Our target is Glyoxalase domain-containing protein 5.

Target sequence: MFALRVAASACLRVRGVQAVSAPCLLATRHRLCSASSSSSAPFAIDRLDHLVLTVRSLDRTIAFYTRVLGMHEVTFKGGRKALGFGKHKFNLHEAGNEFEPKARLPTPGSIDLCLITHAPIASVVQHLQECNVPVEEGPVMRTGATGPIVSVYFRDPDHNLIEVSNYDHGDPDSSASSA

Starting binder sequence: QLPDSQLSPAERHERRKRRAKAMMLRFYRRERRELERELARAAREGSMSEEKAAEVRRDIAFLAYGERTLRRLQ

This is the structural model for those sequences.
Amino acid sequence: MFALRVAASACLRVRGVQAVSAPCLLATRHRLCSASSSSSAPFAIDRLDHLVLTVRSLDRTIAFYTRVLGMHEVTFKGGRKALGFGKHKFNLHEAGNEFEPKARLPTPGSIDLCLITHAPIASVVQHLQECNVPVEEGPVMRTGATGPIVSVYFRDPDHNLIEVSNYDHGDPDSSASSA
Amino acid sequence: QLPDSQLSPAERHERRKRRAKAMMLRFYRRERRELERELARAAREGSMSEEKAAEVRRDIAFLAYGERTLRRLQ
Repeated sequence: MFALRVAASACLRVRGVQAVSAPCLLATRHRLCSASSSSSAPFAIDRLDHLVLTVRSLDRTIAFYTRVLGMHEVTFKGGRKALGFGKHKFNLHEAGNEFEPKARLPTPGSIDLCLITHAPIASVVQHLQECNVPVEEGPVMRTGATGPIVSVYFRDPDHNLIEVSNYDHGDPDSSASSA
Repeated sequence: QLPDSQLSPAERHERRKRRAKAMMLRFYRRERRELERELARAAREGSMSEEKAAEVRRDIAFLAYGERTLRRLQ
């Protein structure tokens, strides 16, 4: 029954500050939050650094993400594996052999991710076709964390839902924002 | 329009690239036109708030920007 994948949720979305509007820049509402801070945390989260994926096969997952998405394999303490991309990573646990501490229900196939690229979506579609990875949905317009995005969706070896999107249509002159 | 069995690997790559670009251009145009029609209909009917209309215009601009960008890219 695949209908229950956790479309939950919202891939890594951070809604803009619920307290206020702000300029198009994500100067984030932190300045405004501090103005009303009697119940707020005394710190701010800067960014997501990494997630843990629980997978059925380390080798199959690594082969997929390196070939299809250009991520690189990282091996670290004790032979643990990760997939690096940009300034982030996915740590990998093999199902049944997870490292502590771990998620309460580490479950292959339970993840729904949105990954941002600056490449044109046409290039992504072409590459997926060359890798024999079917596009499940898209191109479609969606609402990203900071504005509209164009997305394509496909599946990894554990049937996790992978969305690849851009804000800037692959424009090499865009350094700050999508239109 | 040769079948794949008659193309070199480089020729197949270029055909897929052209087809993917064409598909994306059709997507940008269709989505933009649909929103333009929605905005025009709402203007005739008075059925859309100015706040919502501003969001639709922003989305139209986003799609138009995408179309122009894609035409510039090789």

Every structure and every effect on binding here is a computational prediction, not a measurement.

## Variant 1: p.Tyr28Phe

In the prediction, p.Tyr28Phe appears to impair binding severely. Tyr28, on the binder's first helix, rests against target Val150 and His169 and hydrogen-bonds to that histidine. Phenylalanine keeps the ring but lacks the hydroxyl, and the binder can no longer be placed reliably, which suggests that the hydrogen bond matters. The starting design remains our reference, the best design so far.

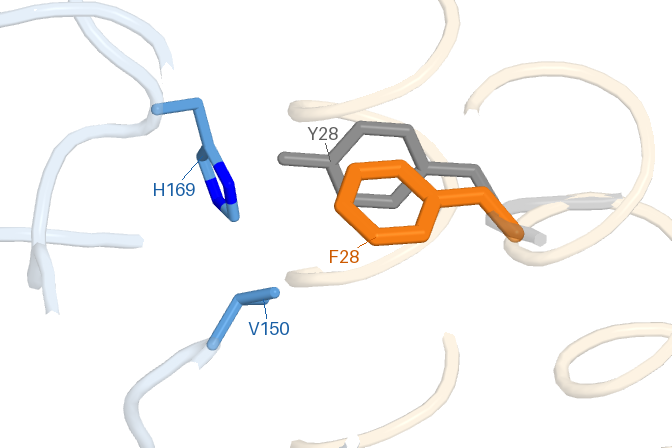
Here is p.Tyr28Phe laid onto the reference pose, with the old side chain gray, the new one orange, and target Val150 and His169 blue. In every panel, a dashed line is a polar contact in that particular model; only those that persist from model to model count as bonds in the text.

## Variant 2: p.His13Ser

The computed binding call for p.His13Ser is a loss. His13, also on the first helix, hydrogen-bonds to target Gln126 and Glu130, with a backbone hydrogen bond to Gln126 as well. The variant has no dependable docking position. Serine can form hydrogen bonds too, but it is probably too short to reach these partners.

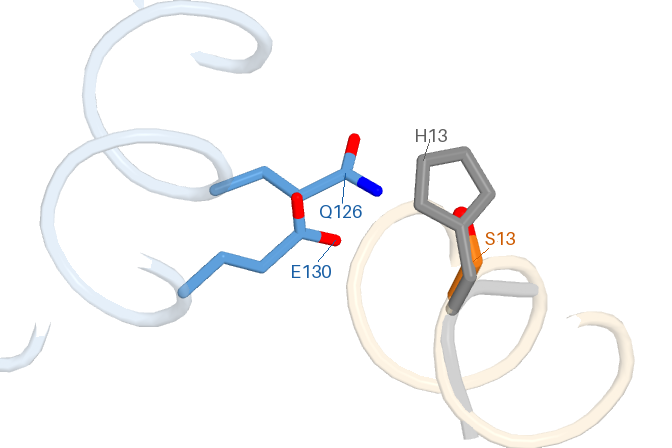
We see p.His13Ser overlaid on the reference pose, beside target Gln126 and Glu130.

## Variant 3: p.Arg16Gln

For the binder carrying p.Arg16Gln, predicted association is favored over the reference. On the first helix, Arg16 lies against target Gln126 and forms a salt bridge with Glu130, whereas glutamine only grazes Gln126 and Gln129. The contacts don't explain the gain, but notice that a salt bridge can be dispensable. We carry this mutation forward.

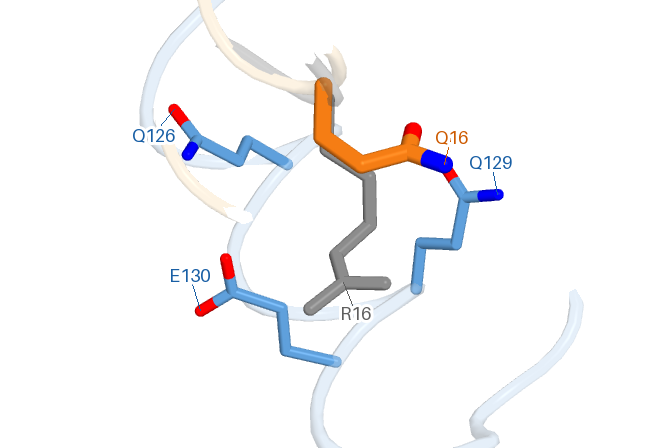
This is p.Arg16Gln with target Gln126, Gln129 and Glu130.

## Variant 4: p.Leu63Met

On the second helix, p.Leu63Met appears to have essentially no effect on predicted binding. Both leucine and methionine lean on target Met141, so one hydrophobic side chain seems to stand in for another of similar size. Binder Gln16 also settles against target Gln126, without evident benefit. We keep leucine.

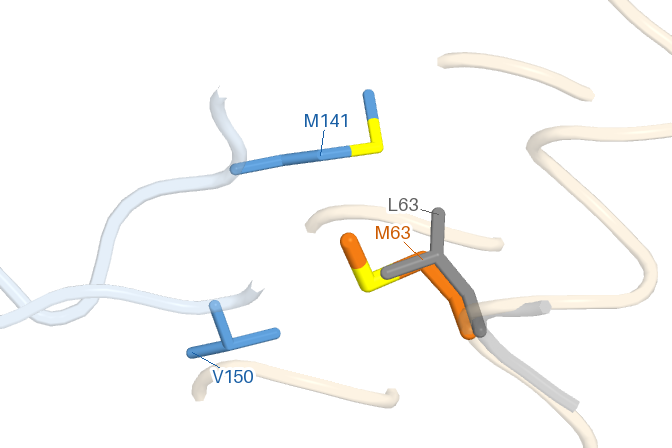
Here p.Leu63Met appears with target Met141 and Val150.

## Variant 5: p.Ala20Arg

The modelled binding call for p.Ala20Arg is a large loss. Ala20, on the first helix, sits against target Ala122, and with arginine there, no convincing complex emerges. Alanines in contact imply closely spaced backbones, which probably leave no room for a long, charged side chain.

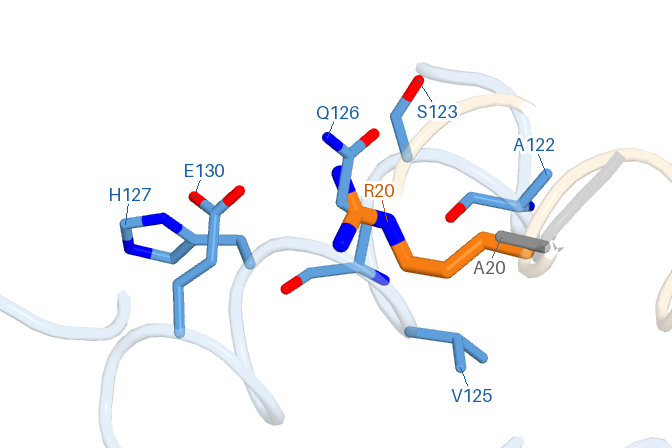
On the reference pose, p.Ala20Arg is drawn with target Ala122, Val125, Gln126 and their neighbors.

## Variant 6: p.Phe62Leu

With p.Phe62Leu, predicted association is strongly disfavored relative to the reference. From the second helix, Phe62 nestles among target Met141, Pro148, Ile149, Val150 and His169, with a backbone hydrogen bond to His169. Leucine leaves the binder's placement uncertain. Being hydrophobic is apparently not enough here, and the patch may need the breadth of an aromatic ring.

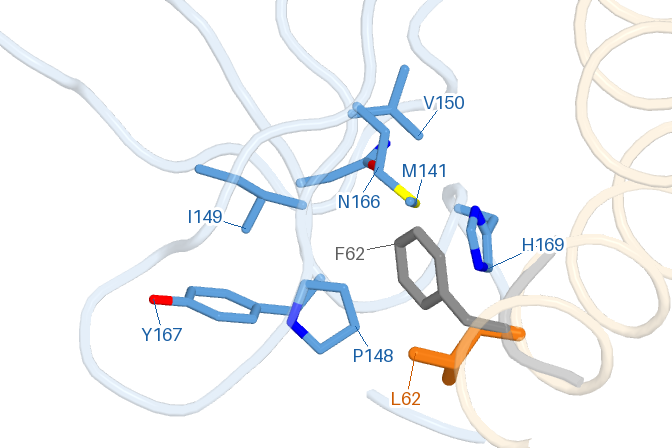
This overlay puts p.Phe62Leu on the reference pose, among target residues including Met141, Pro148, Ile149, Val150 and His169.

## Variant 7: p.His13Arg

The mutation p.His13Arg appears to weaken modelled binding greatly. Histidine hydrogen-bonds to target Gln126 and Glu130, while the arginine variant gives no arrangement we can trust. Arginine might seem a natural partner for glutamate, yet it falls behind, as the shorter serine does. That suggests histidine's particular reach and shape matter more than charge.

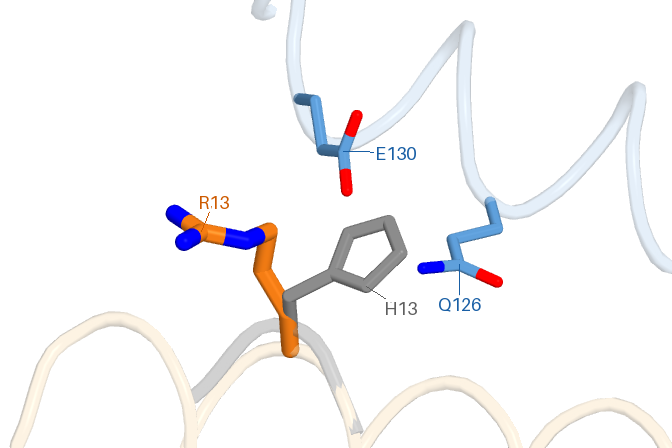
Target Gln126 and Glu130 accompany p.His13Arg in this view.

## Variant 8: p.Asp59Asn and p.Tyr65Arg

The predicted binding call for p.Asp59Asn together with p.Tyr65Arg is a gain. Both sit on the second helix. Asn59 keeps the aspartate's contact with target Met141. Tyr65 lies against target His169 and Asp171 and hydrogen-bonds to the latter, while Arg65 merely brushes His169.

Removing a negative charge and adding a positive one may suit a surface bearing Asp171, but the contacts don't account for the gain, and we cannot credit either mutation alone. Both join Gln16 in the reference.

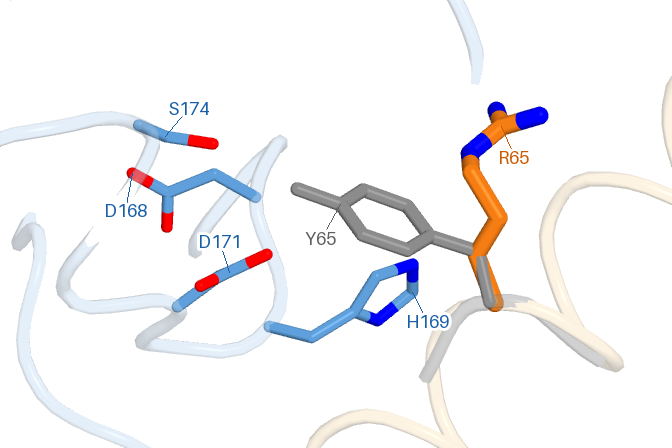
We see p.Tyr65Arg with target Asp168, His169, Asp171 and Ser174.

## Variant 9: p.Met24Ser

For the binder carrying p.Met24Ser, computed association is far less favorable than for the reference. Met24 extends from the first helix onto target Ile121, Ala122 and Pro139. Serine hardly reaches those same residues. A short, polar side chain probably leaves this hydrophobic patch poorly covered.

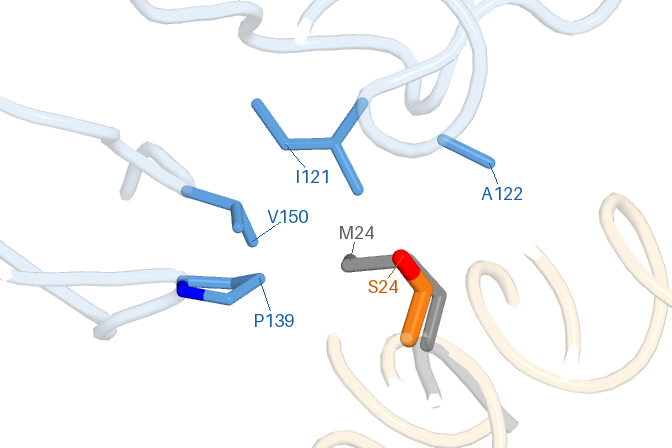
Here is p.Met24Ser with target Ile121, Ala122, Pro139 and Val150.

## Variant 10: p.Tyr28Phe and p.Phe62Arg

Together, p.Tyr28Phe and p.Phe62Arg appear to impair predicted binding severely. The first removes the hydroxyl that bonds to target His169, and the second puts a charge in place of the ring lying on the patch around target Met141 and Val150. No reliable binding mode results. We cannot divide the blame, although p.Tyr28Phe alone is very costly in the starting design.

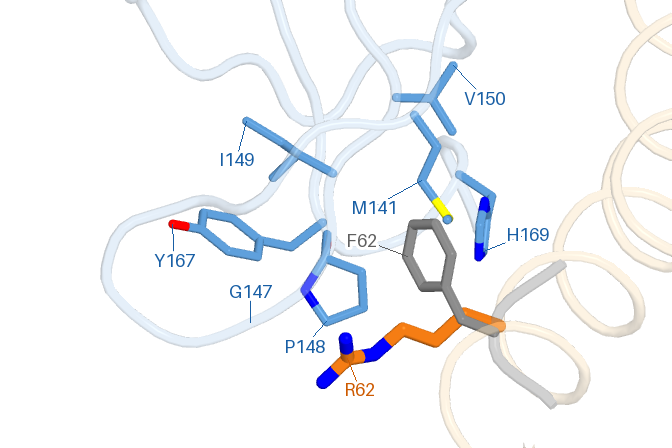
Laid onto the reference pose, p.Phe62Arg appears with target residues including Met141, Pro148, Ile149, Val150 and His169.

## Variant 11: p.Thr69Gln

The computed call for p.Thr69Gln is a large loss of binding. Thr69, on the second helix, touches target His169 and Asp171. Glutamine keeps only the Asp171 contact, and binder Arg72 loses its salt bridge to that aspartate. The longer side chain may disturb a snug local fit, so that the cost spreads to a neighbor one helical turn away.

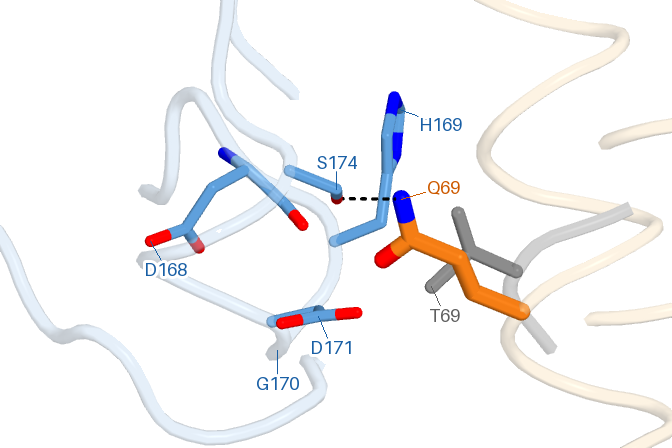
This view shows p.Thr69Gln with target Asp168, His169, Gly170, Asp171 and Ser174.

## Variant 12: p.Gln16Asn

With p.Gln16Asn, modelled association is favored over the reference. Asparagine has the same amide on a side chain one carbon shorter, and it keeps the contact that Gln16 now makes with target Gln129. Nearby, binder Ala20 gains contact with target Val125, so perhaps the shorter residue lets the first helix seat more closely. This variant becomes the reference.

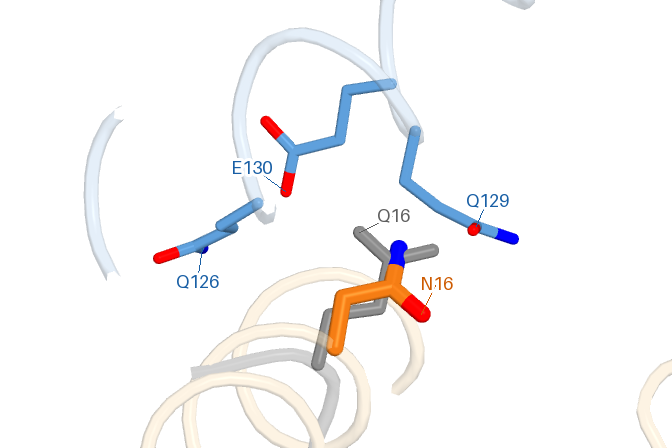
We see p.Gln16Asn beside target Gln126, Gln129 and Glu130.

## Variant 13: p.Ala20Arg

In this reference, p.Ala20Arg appears to reduce predicted binding drastically. Ala20 now tucks against target Ala122, Val125 and Gln126, and arginine again leaves the binder without a credible position. Seeing the same result in two backgrounds supports the idea that space here is tight.

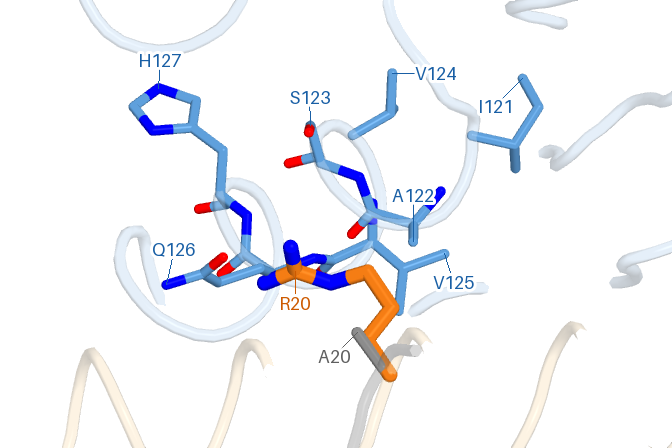
Here p.Ala20Arg is superimposed on the reference pose, along target Ile121 through His127.

## Variant 14: p.Tyr28Ser

The predicted binding call for p.Tyr28Ser is a large loss. Tyr28 both touches and hydrogen-bonds to target His169. With serine, the binder adopts a different pose, in which Ser28 only skims target Ala122. A hydroxyl seems of little use without the ring that carries it out to the histidine.

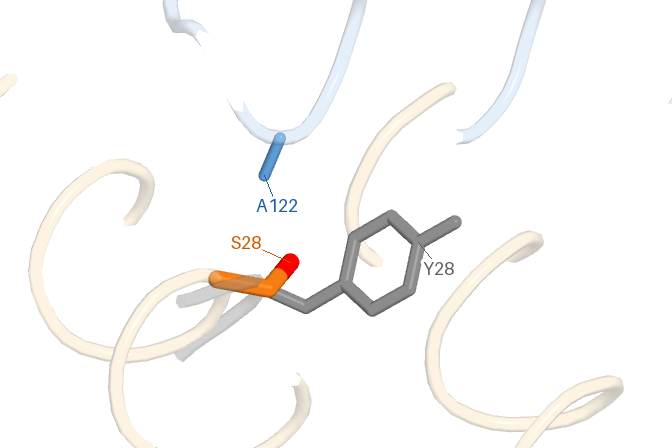
With the old binder laid onto the new pose, p.Tyr28Ser is shown with target Ala122.

## Variant 15: p.Ala20Gly and p.Leu73Pro

For the binder carrying p.Ala20Gly and p.Leu73Pro, predicted association is disfavored relative to the reference. Of alanine's contacts with target Ala122, Val125 and Gln126, Gly20 retains just a faint one with Ala122. At the end of the second helix, Leu73 rests on target Pro120 and Pro172, whereas Pro73 finds no lasting partner.

Elsewhere, binder His13 loses its hydrogen bond to target Glu130, and binder Asn16 replaces Lys17 against target Gln126. Both mutations remove packing, and both glycine and proline tend to destabilize helices, so either could contribute. We keep neither.

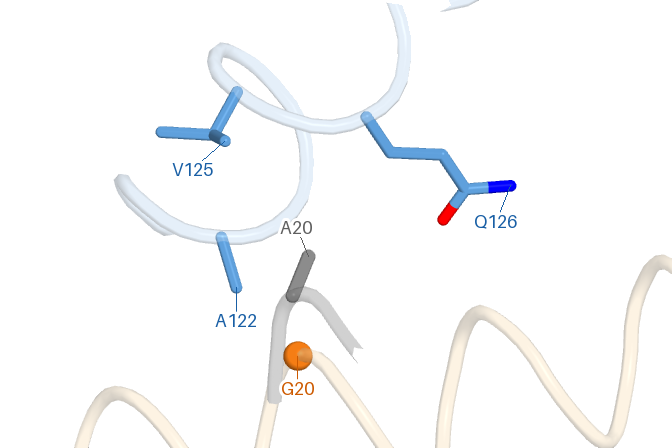
This is p.Ala20Gly with target Ala122, Val125 and Gln126.

## Variant 16: p.Phe62Glu

The mutation p.Phe62Glu appears to impair computed binding sharply. Phenylalanine covers the largely nonpolar target patch around Met141, Pro148, Ile149 and Val150, and the glutamate variant cannot be docked with any certainty. Burying a carboxylate there would mean shedding its water for little return, probably adding to the cost of losing the ring.

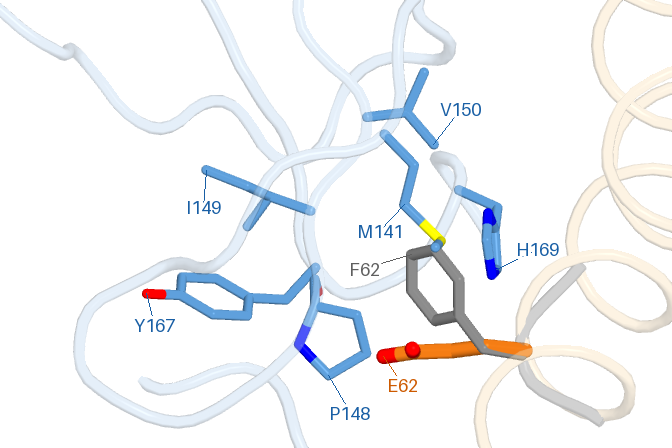
On the reference pose, we see p.Phe62Glu with target Met141, Pro148, Ile149, Val150, Tyr167 and His169.

## Variant 17: p.Tyr28Gln

The modelled binding call for p.Tyr28Gln is a large loss. Tyrosine offers target His169 both packing and a hydrogen bond, while glutamine yields no well-defined complex. Taken with phenylalanine and serine, this suggests that the position needs the rigid ring and its polar tip together.

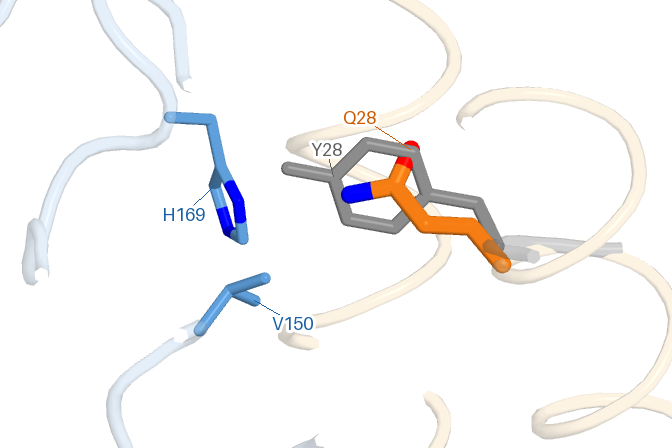
Here p.Tyr28Gln is laid onto the reference pose, next to target Val150 and His169.

## What this target wants from a binder

The best design overall is variant 12, which differs from the start by p.Arg16Asn, p.Asp59Asn and p.Tyr65Arg. Its predicted binding is far better than that of the start, and its interface is modelled with confidence.

Final binder sequence: QLPDSQLSPAERHERNKRRAKAMMLRFYRRERRELERELARAAREGSMSEEKAAEVRRNIAFLARGERTLRRLQ

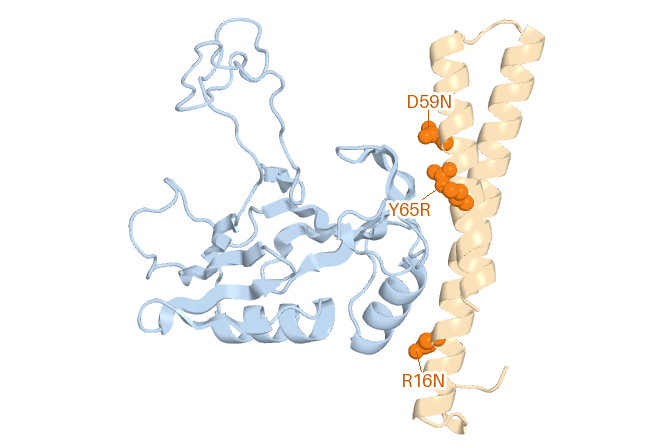
The whole final complex shows the target in pale blue, the binder in pale orange, and the side chains that differ from the start as orange spheres.

On the binder's first helix, the predictions favor histidine at 13 for hydrogen bonds to target Gln126 and Glu130, a short neutral amide at 16, and alanine at 20, where the target's helix comes close. They favor methionine at 24, covering target Ile121, Ala122 and Pro139, and tyrosine at 28, reaching target His169. Binder Met23 and Phe27 add hydrophobic contacts, though no variant tests them.

On the second helix, they favor phenylalanine at 62 on the nonpolar patch and compact threonine at 69, with Arg72 pairing with target Asp171. Position 63 accepts leucine or methionine, and Asn59 and Arg65 are supported only as a pair.

The predictions argue against bulk at 20, a small polar residue at 24, leucine or a charge at 62, and glutamine at 69. They also disfavor serine or arginine at 13, glycine at 20 combined with proline at 73, and giving up either the ring or the hydroxyl at 28.